The target is a fungal N-terminal domain-containing protein from leotiomyceta.

Target sequence: MSFGFSSGNFIAAIELANRIRKEFVNAPGQFKAISDEVRGLSITLQDIDINLSDHELNDQQQIRLQEISSSCRNVLNELEETARKYQVLEYKGGSLSIKAKRVWKRLNLEPEDIRKLRDRITSNVLLLSTFLGEISSQIITEAKRGIDQLNQKQNDQE

Starting minibinder sequence: SRPEEVAELIRRILERLFAIDPELGPLLQQLLQRLAAGDEAELQAFFDDNEDVLDDVMSVLDNSDEFSDAERRYARRLLRAFAAMQKNFRARQ

Predicted starting complex, target first:
Amino acid sequence: MSFGFSSGNFIAAIELANRIRKEFVNAPGQFKAISDEVRGLSITLQDIDINLSDHELNDQQQIRLQEISSSCRNVLNELEETARKYQVLEYKGGSLSIKAKRVWKRLNLEPEDIRKLRDRITSNVLLLSTFLGEISSQIITEAKRGIDQLNQKQNDQE
Amino acid sequence: SRPEEVAELIRRILERLFAIDPELGPLLQQLLQRLAAGDEAELQAFFDDNEDVLDDVMSVLDNSDEFSDAERRYARRLLRAFAAMQKNFRARQ
Repeated sequence: MSFGFSSGNFIAAIELANRIRKEFVNAPGQFKAISDEVRGLSITLQDIDINLSDHELNDQQQIRLQEISSSCRNVLNELEETARKYQVLEYKGGSLSIKAKRVWKRLNLEPEDIRKLRDRITSNVLLLSTFLGEISSQIITEAKRGIDQLNQKQNDQE
Repeated sequence: SRPEEVAELIRRILERLFAIDPELGPLLQQLLQRLAAGDEAELQAFFDDNEDVLDDVMSVLDNSDEFSDAERRYARRLLRAFAAMQKNFRARQ
């Protein structure tokens, strides 16, 4: 549980990314790239969860994280729906069914809706990485001010 | 005020680290002073010369009971932010 910020959309995004990553882990061809990209999103979300467990977000930061998390959920839900449309996530005994493999091979290939979803996954990874970088920069700026205060106090005492 | 709170946390963290590990205390102090000076090249040089310092300080935090909960929480937060900075320097190389 992440302390110090509202996490409903964020926790849901982590759970969804992990489930979808597992659904695509053995996907062939262009769907393998999707599995790698969703794994990148999942790792980035988990990095944020770990790094923010002890950090308080201001109101604007909480809103931004909720918005990015909602965007992540939307794209992951659309990805799952699209994969079902093409019948490429049917598994038997831990591997893709023969039916799903045939559908994949007969598709004339990377549909534009799949490519757009991949672009949106990558964009959300960038948004999350930028958000984490801003939080880290804020902590560093705070520390600089604290060190300056400590140095000034020592100078005033001399 | 927040800068005064942070200054006191940093002062206490350094005090405890100097007492626990007289080799790490000066290294963390040096890192903090290079941060305050604002020289990115000096920070990069520090991390190039001291690749393990953040992990070593984190280990002291985890294995010592001399730090208060507030000191430990702030130190971890700061070390993670430095770790992100160190990672960014490596990515530029």

All structures and binding effects described here are inferred by computation, not observed in an experiment.

The first variant combines Tyr74 to Lys with Met85 to Tyr, both in the binder's fifth helix, and its predicted binding is far weaker than that of the starting design, which serves as the reference. In the reference, Tyr74 only grazes target Glu142 and Ala143, while Met85 rests against target Ile140. The variant cannot be placed reliably on the target, so its contacts are unknown. A rigid tyrosine may fit against isoleucine less readily than flexible methionine does, but either substitution could be responsible. Neither is kept.

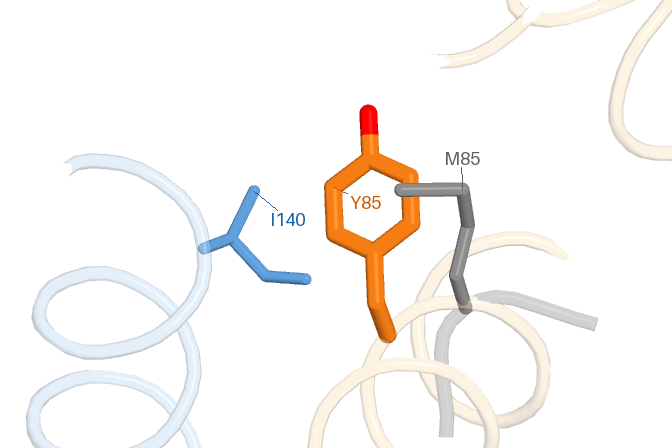
Met85 to Tyr beside target Ile140, with the old side chain in gray, the new one in orange and the target in blue. Here and below, any dashes link polar atoms that lie close in one sampled model; the text counts only contacts that most of the models share.

Leu32 to Pro in helix 2, paired with Arg80 to Gln in helix 5, is predicted to reduce affinity. Leu32 contacts target Ile147, and proline adds target Ala143 and Lys144, although proline generally strains a helix. Arg80 forms a salt bridge with target Asp54, whereas neutral glutamine lies against target Ile50. Helix strain or the lost charge pair could account for the decline, and the reference stands.

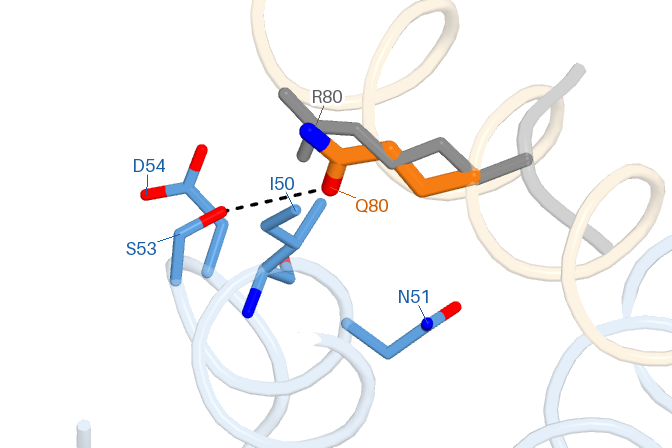
Arg80 to Gln, with target Ile50, Asn51, Ser53 and Asp54.

Following Val6 to Asn in helix 1 and Ala81 to Leu in helix 5, the binder is expected to bind far less tightly. Val6 touches target Glu142 and Gly146; asparagine hydrogen-bonds to the former and loses the latter. Ala81 nestles among target Ser136, Ile139 and Ile140, of which leucine retains only Ile139. The whole binder shifts, and its Arg2 trades a salt bridge with target Glu142 for one with target Glu56. Crowding at position 81 or added polarity at position 6 may drive this movement. Both substitutions are discarded.

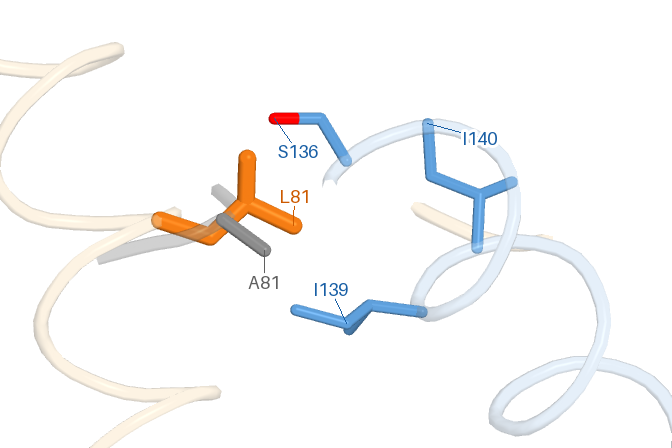
Ala81 to Leu, with target Ser136, Ile139 and Ile140.

Introduced alone into helix 1, Ala7 to Leu is a large setback for predicted binding. Both side chains meet target Gly146, Gln149 and Leu150, but with leucine present, binder Glu4 loses contact with target Gln149 and binder Val6 with target Gly146. A glycine lets a neighboring helix approach closely, so the bulkier leucine probably wedges the helices apart. Ala7 stays.

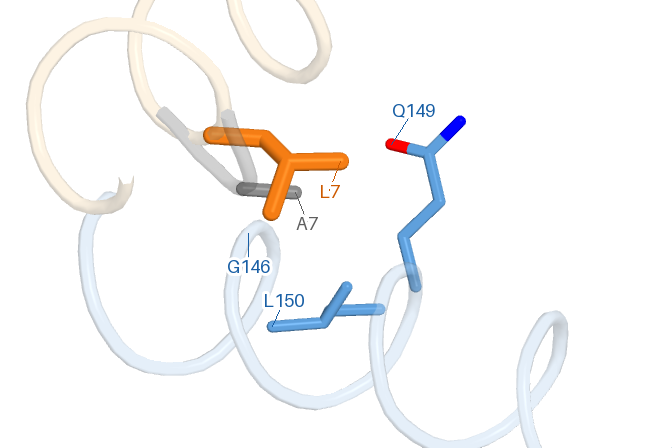
Ala7 to Leu, with target Gly146, Gln149 and Leu150.

If Leu35 to Val is introduced in helix 2, the computed verdict for binding is essentially no change. Leucine leans on target Ile140 and Lys144, which the shorter valine scarcely reaches. Meanwhile, binder Arg77 gains a salt bridge with target Glu142. That gain may offset the loss, or leucine's full reach may be unnecessary. The reference keeps Leu35.

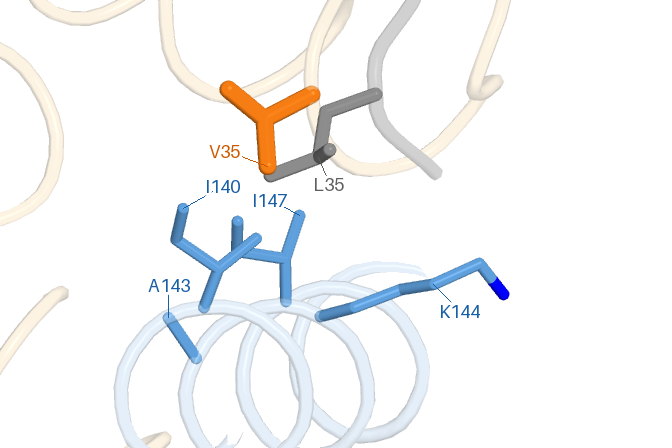
Leu35 to Val, with target Ile140, Ala143, Lys144 and Ile147.

The variant assessed next carries Val60 to Ile in helix 4 and Arg77 to Gln in helix 5, and its predicted binding is stronger than that of the reference. Position 60 makes no lasting target contact with either side chain. Arg77 lies against target His55 and Ile139; glutamine keeps the Ile139 contact, hydrogen-bonds to His55 and reaches target Asp54, which binder Arg73 now also touches. The shorter side chain may let helix 5 settle more closely, although an internal effect of Ile60 cannot be excluded. This variant, with both substitutions, becomes the reference.

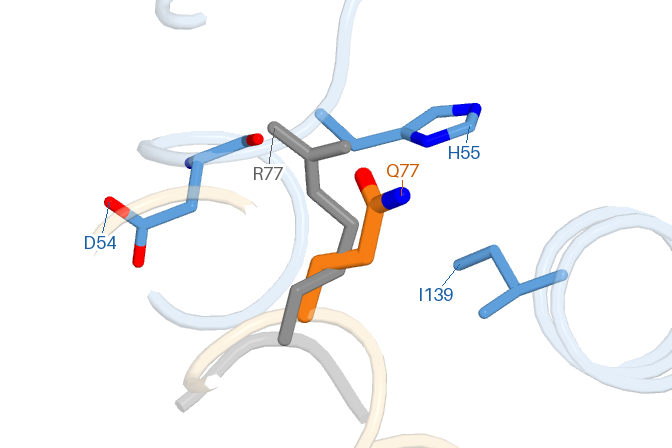
Arg77 to Gln, with target Asp54, His55 and Ile139.

In the modelled complex, Gln77 to Tyr is an affinity-reducing change. Tyrosine touches target Asn51, Leu52 and Ile139 and hydrogen-bonds to the backbone of target Ser53, but gives up glutamine's contacts with target Asp54 and His55. Asp54 also loses its contact with binder Arg76 and its salt bridge with binder Arg80. The large ring appears to win its contacts at its neighbors' expense, and it is not adopted.

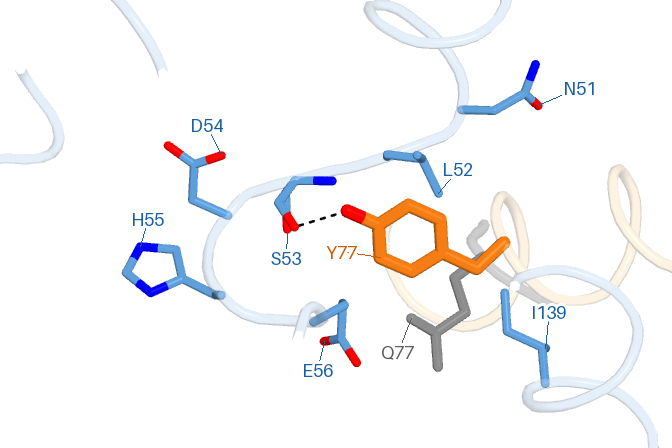
Gln77 to Tyr, with target Asn51 through Glu56 and Ile139.

After Glu4 to Gln in helix 1 and Leu35 to Lys in helix 2, the binder is predicted to hold the target much less tightly. Position 4 still meets target Gln149. Lys35 retains the contact with target Ile140 but not that with target Lys144, and the hydrogen bonds from binder Gln33 to target Asn151 and binder Gln77 to target His55 disappear. A positive charge beside a hydrophobic residue and another lysine is a plausible cause, though it is not tested alone. The reference is unchanged.

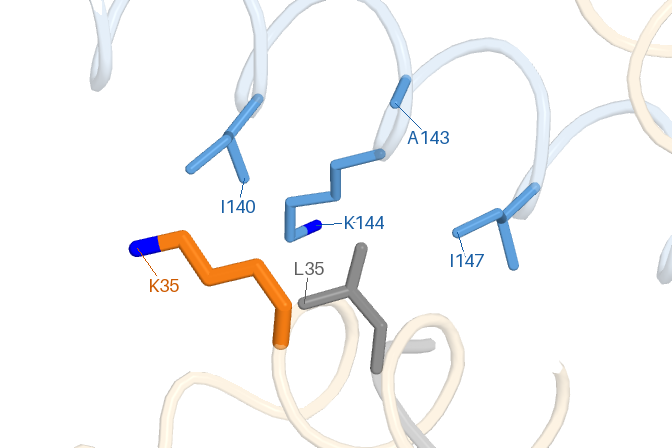
Leu35 to Lys, with target Ile140, Ala143, Lys144 and Ile147.

On its own, Glu4 to Ala is about neutral for predicted binding. Glutamate rests against target Gln149, whereas alanine only brushes it, and binder Arg76 loses its contact with target Asp54. Neither contact seems essential. With nothing gained, Glu4 remains.

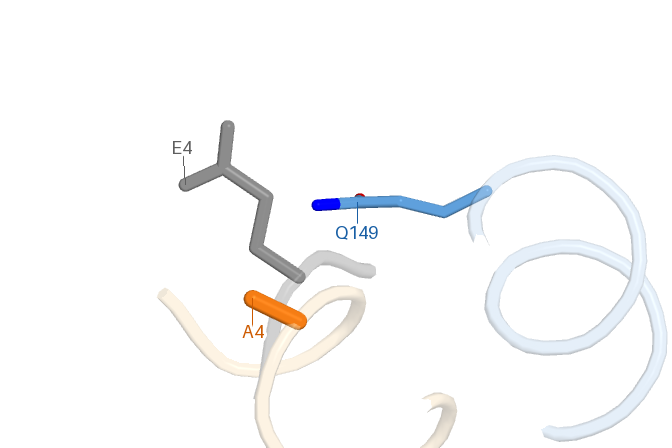
Glu4 to Ala, with target Gln149.

If Leu35 to Gly and Ala81 to Ile are introduced together, the prediction is impaired binding. Glycine loses target Lys144 and hardly reaches target Ile140. Isoleucine keeps alanine's partners, target Ser136, Ile139 and Ile140, yet more distant contacts lapse, including the hydrogen bond from binder Gln33 to target Asn151. Glycine may loosen helix 2, or isoleucine may crowd its site. Both larger residues tried at position 81 accompany a decline, but each comes with a second substitution. This pair is dropped.

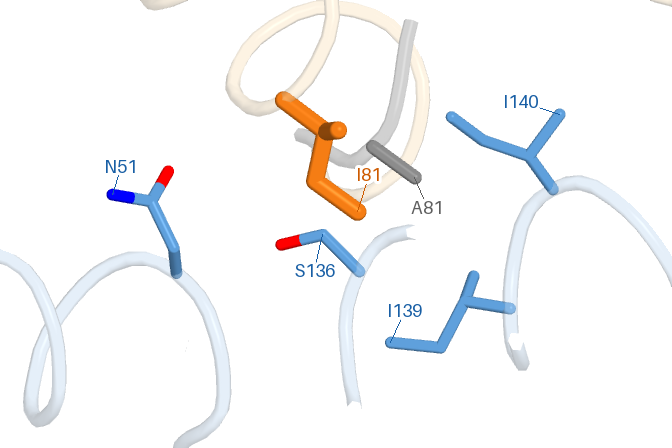
Ala81 to Ile, with target Asn51, Ser136, Ile139 and Ile140.

For the Gln77 to His variant, computed binding is weaker than that of the reference. Like glutamine, histidine touches target Asp54 and Ile139, and it hydrogen-bonds to the backbone of target Asp54 and His55. Binder Arg76 loses its contact with Asp54, but that also happens with the neutral Glu4 to Ala. The contacts therefore do not explain the result, though a rigid ring may be harder to accommodate. Histidine is not kept.

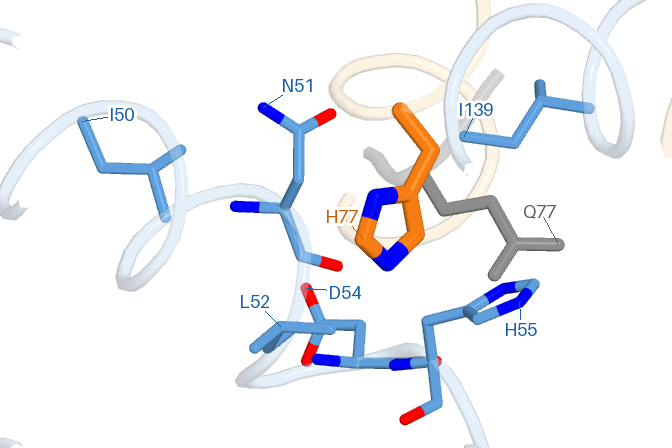
Gln77 to His, with target residues including Asp54, His55 and Ile139.

Arg80 to Trp is modelled as a roughly affinity-neutral change. Arginine touches target Ile50 and pairs with target Asp54. Tryptophan instead spreads across target Asn51, Leu52, Leu132, Ile135, Ser136 and Ile139, while binder Arg76 and Gln77 lose contacts. Broad, largely hydrophobic burial seems to compensate for the salt bridge without surpassing it, so Arg80 stays.

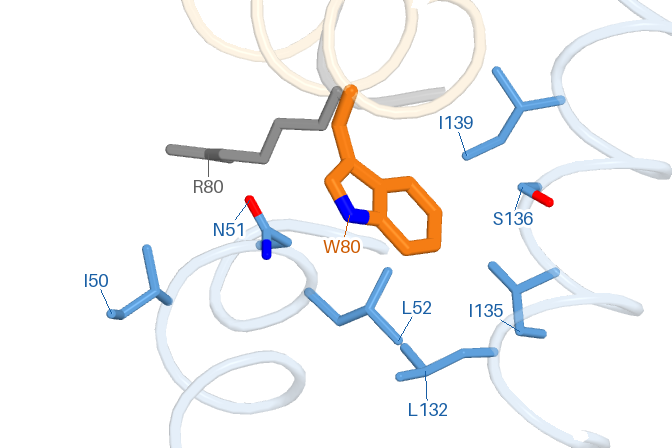
Arg80 to Trp, with target Ile50, Asn51, Leu52, Leu132, Ile135, Ser136 and Ile139.

Following Ala84 to Gly in helix 5, the binder is expected to bind about as tightly as the reference. Alanine merely skims target Ser136, and glycine has no persistent partner. Binder Arg80 gains a hydrogen bond to target Ser53, while binder Gln77 loses contact with target Asp54. Position 84 appears peripheral, and alanine is retained.

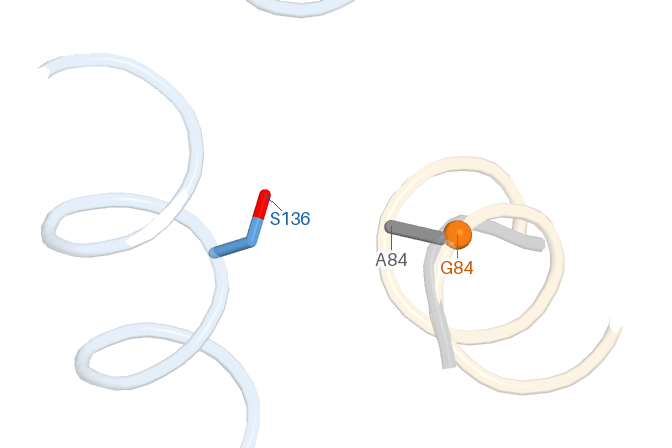
Ala84 to Gly, with target Ser136.

Introduced into the reference, Gln77 to Ala improves predicted binding. Alanine keeps the contact with target Asp54 but gives up target Ile139 and the hydrogen bond to target His55, so the contacts alone do not explain the gain. Alanine favors helix formation, has no polar side chain to strip of water and takes little room. A preference for small size would also fit the declines with tyrosine and histidine. The Ala77 variant becomes the reference.

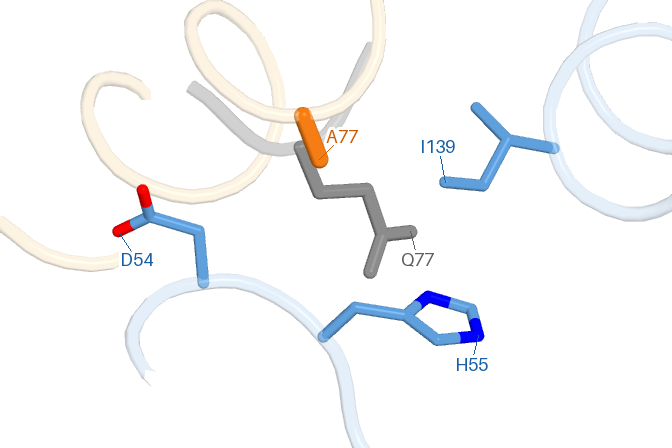
Gln77 to Ala, with target Asp54, His55 and Ile139.

If Arg76 to Lys and Ala77 to Asn are introduced in helix 5, the computed verdict for binding is impairment. Both Arg76 and Ala77 rest against target Asp54. Lysine makes no sustained contact, and asparagine only grazes target Ile50, Asn51, Asp54, His55 and Ile139. A looser fit around Asp54 or asparagine's low helix propensity may be responsible, but the two substitutions cannot be separated. Neither is kept.

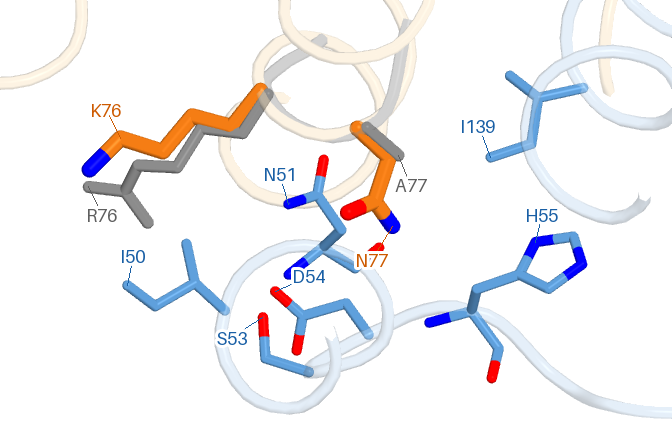
Ala77 to Asn and Arg76 to Lys, with target Ile50, Asn51, Ser53, Asp54, His55 and Ile139.

The best design overall differs from the start by Val60 to Ile and Arg77 to Ala. It is predicted to bind more strongly than the starting design, and its interface is modelled with confidence.

Final sequence: SRPEEVAELIRRILERLFAIDPELGPLLQQLLQRLAAGDEAELQAFFDDNEDVLDDVMSILDNSDEFSDAERRYARALLRAFAAMQKNFRARQ

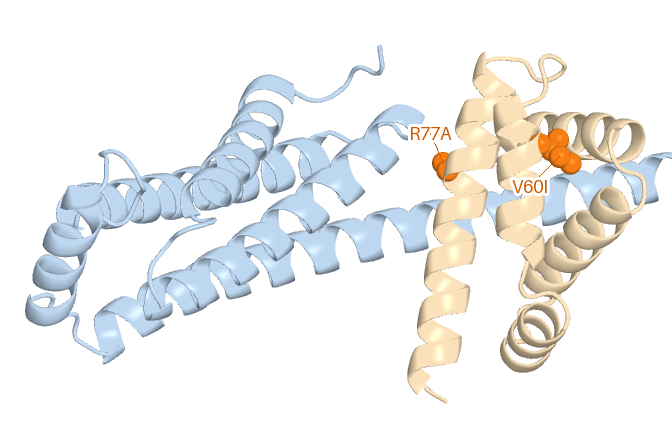
The final complex, with the target in pale blue, the binder in pale orange and the side chains that differ from the start as orange spheres.

The predictions favor a binder whose helices 1, 2 and 5 fit closely against the target helix spanning Ser136 to Asn151. Hydrophobic side chains carry much of this interface: binder Leu35, Phe82 and Met85 meet target Ile140, binder Leu78 meets target Ile139, binder Leu32 and Ala36 meet target Ile147, and binder Ile10 meets target Leu150. Polar links join binder Arg2, Gln33 and Arg80 to target Glu142, Asn151 and Asp54, respectively. Many of these positions are never varied, so their roles rest on the modelled structure alone.

The clearest preference is for alanine at binder position 7, opposite target Gly146, and at position 77, beside target Asp54; weaker evidence points the same way at position 81. Binder position 35 accepts leucine or valine, and position 80 accepts either a salt-bridging arginine or a broadly contacting tryptophan, while positions 4 and 84 tolerate trimming. The predictions disfavor bulk at position 7 and rings at position 77. Paired substitutions also suggest caution with lysine or glycine at position 35, proline in helix 2, asparagine at position 6 or 77, and replacement of Tyr74, Arg76 or Met85.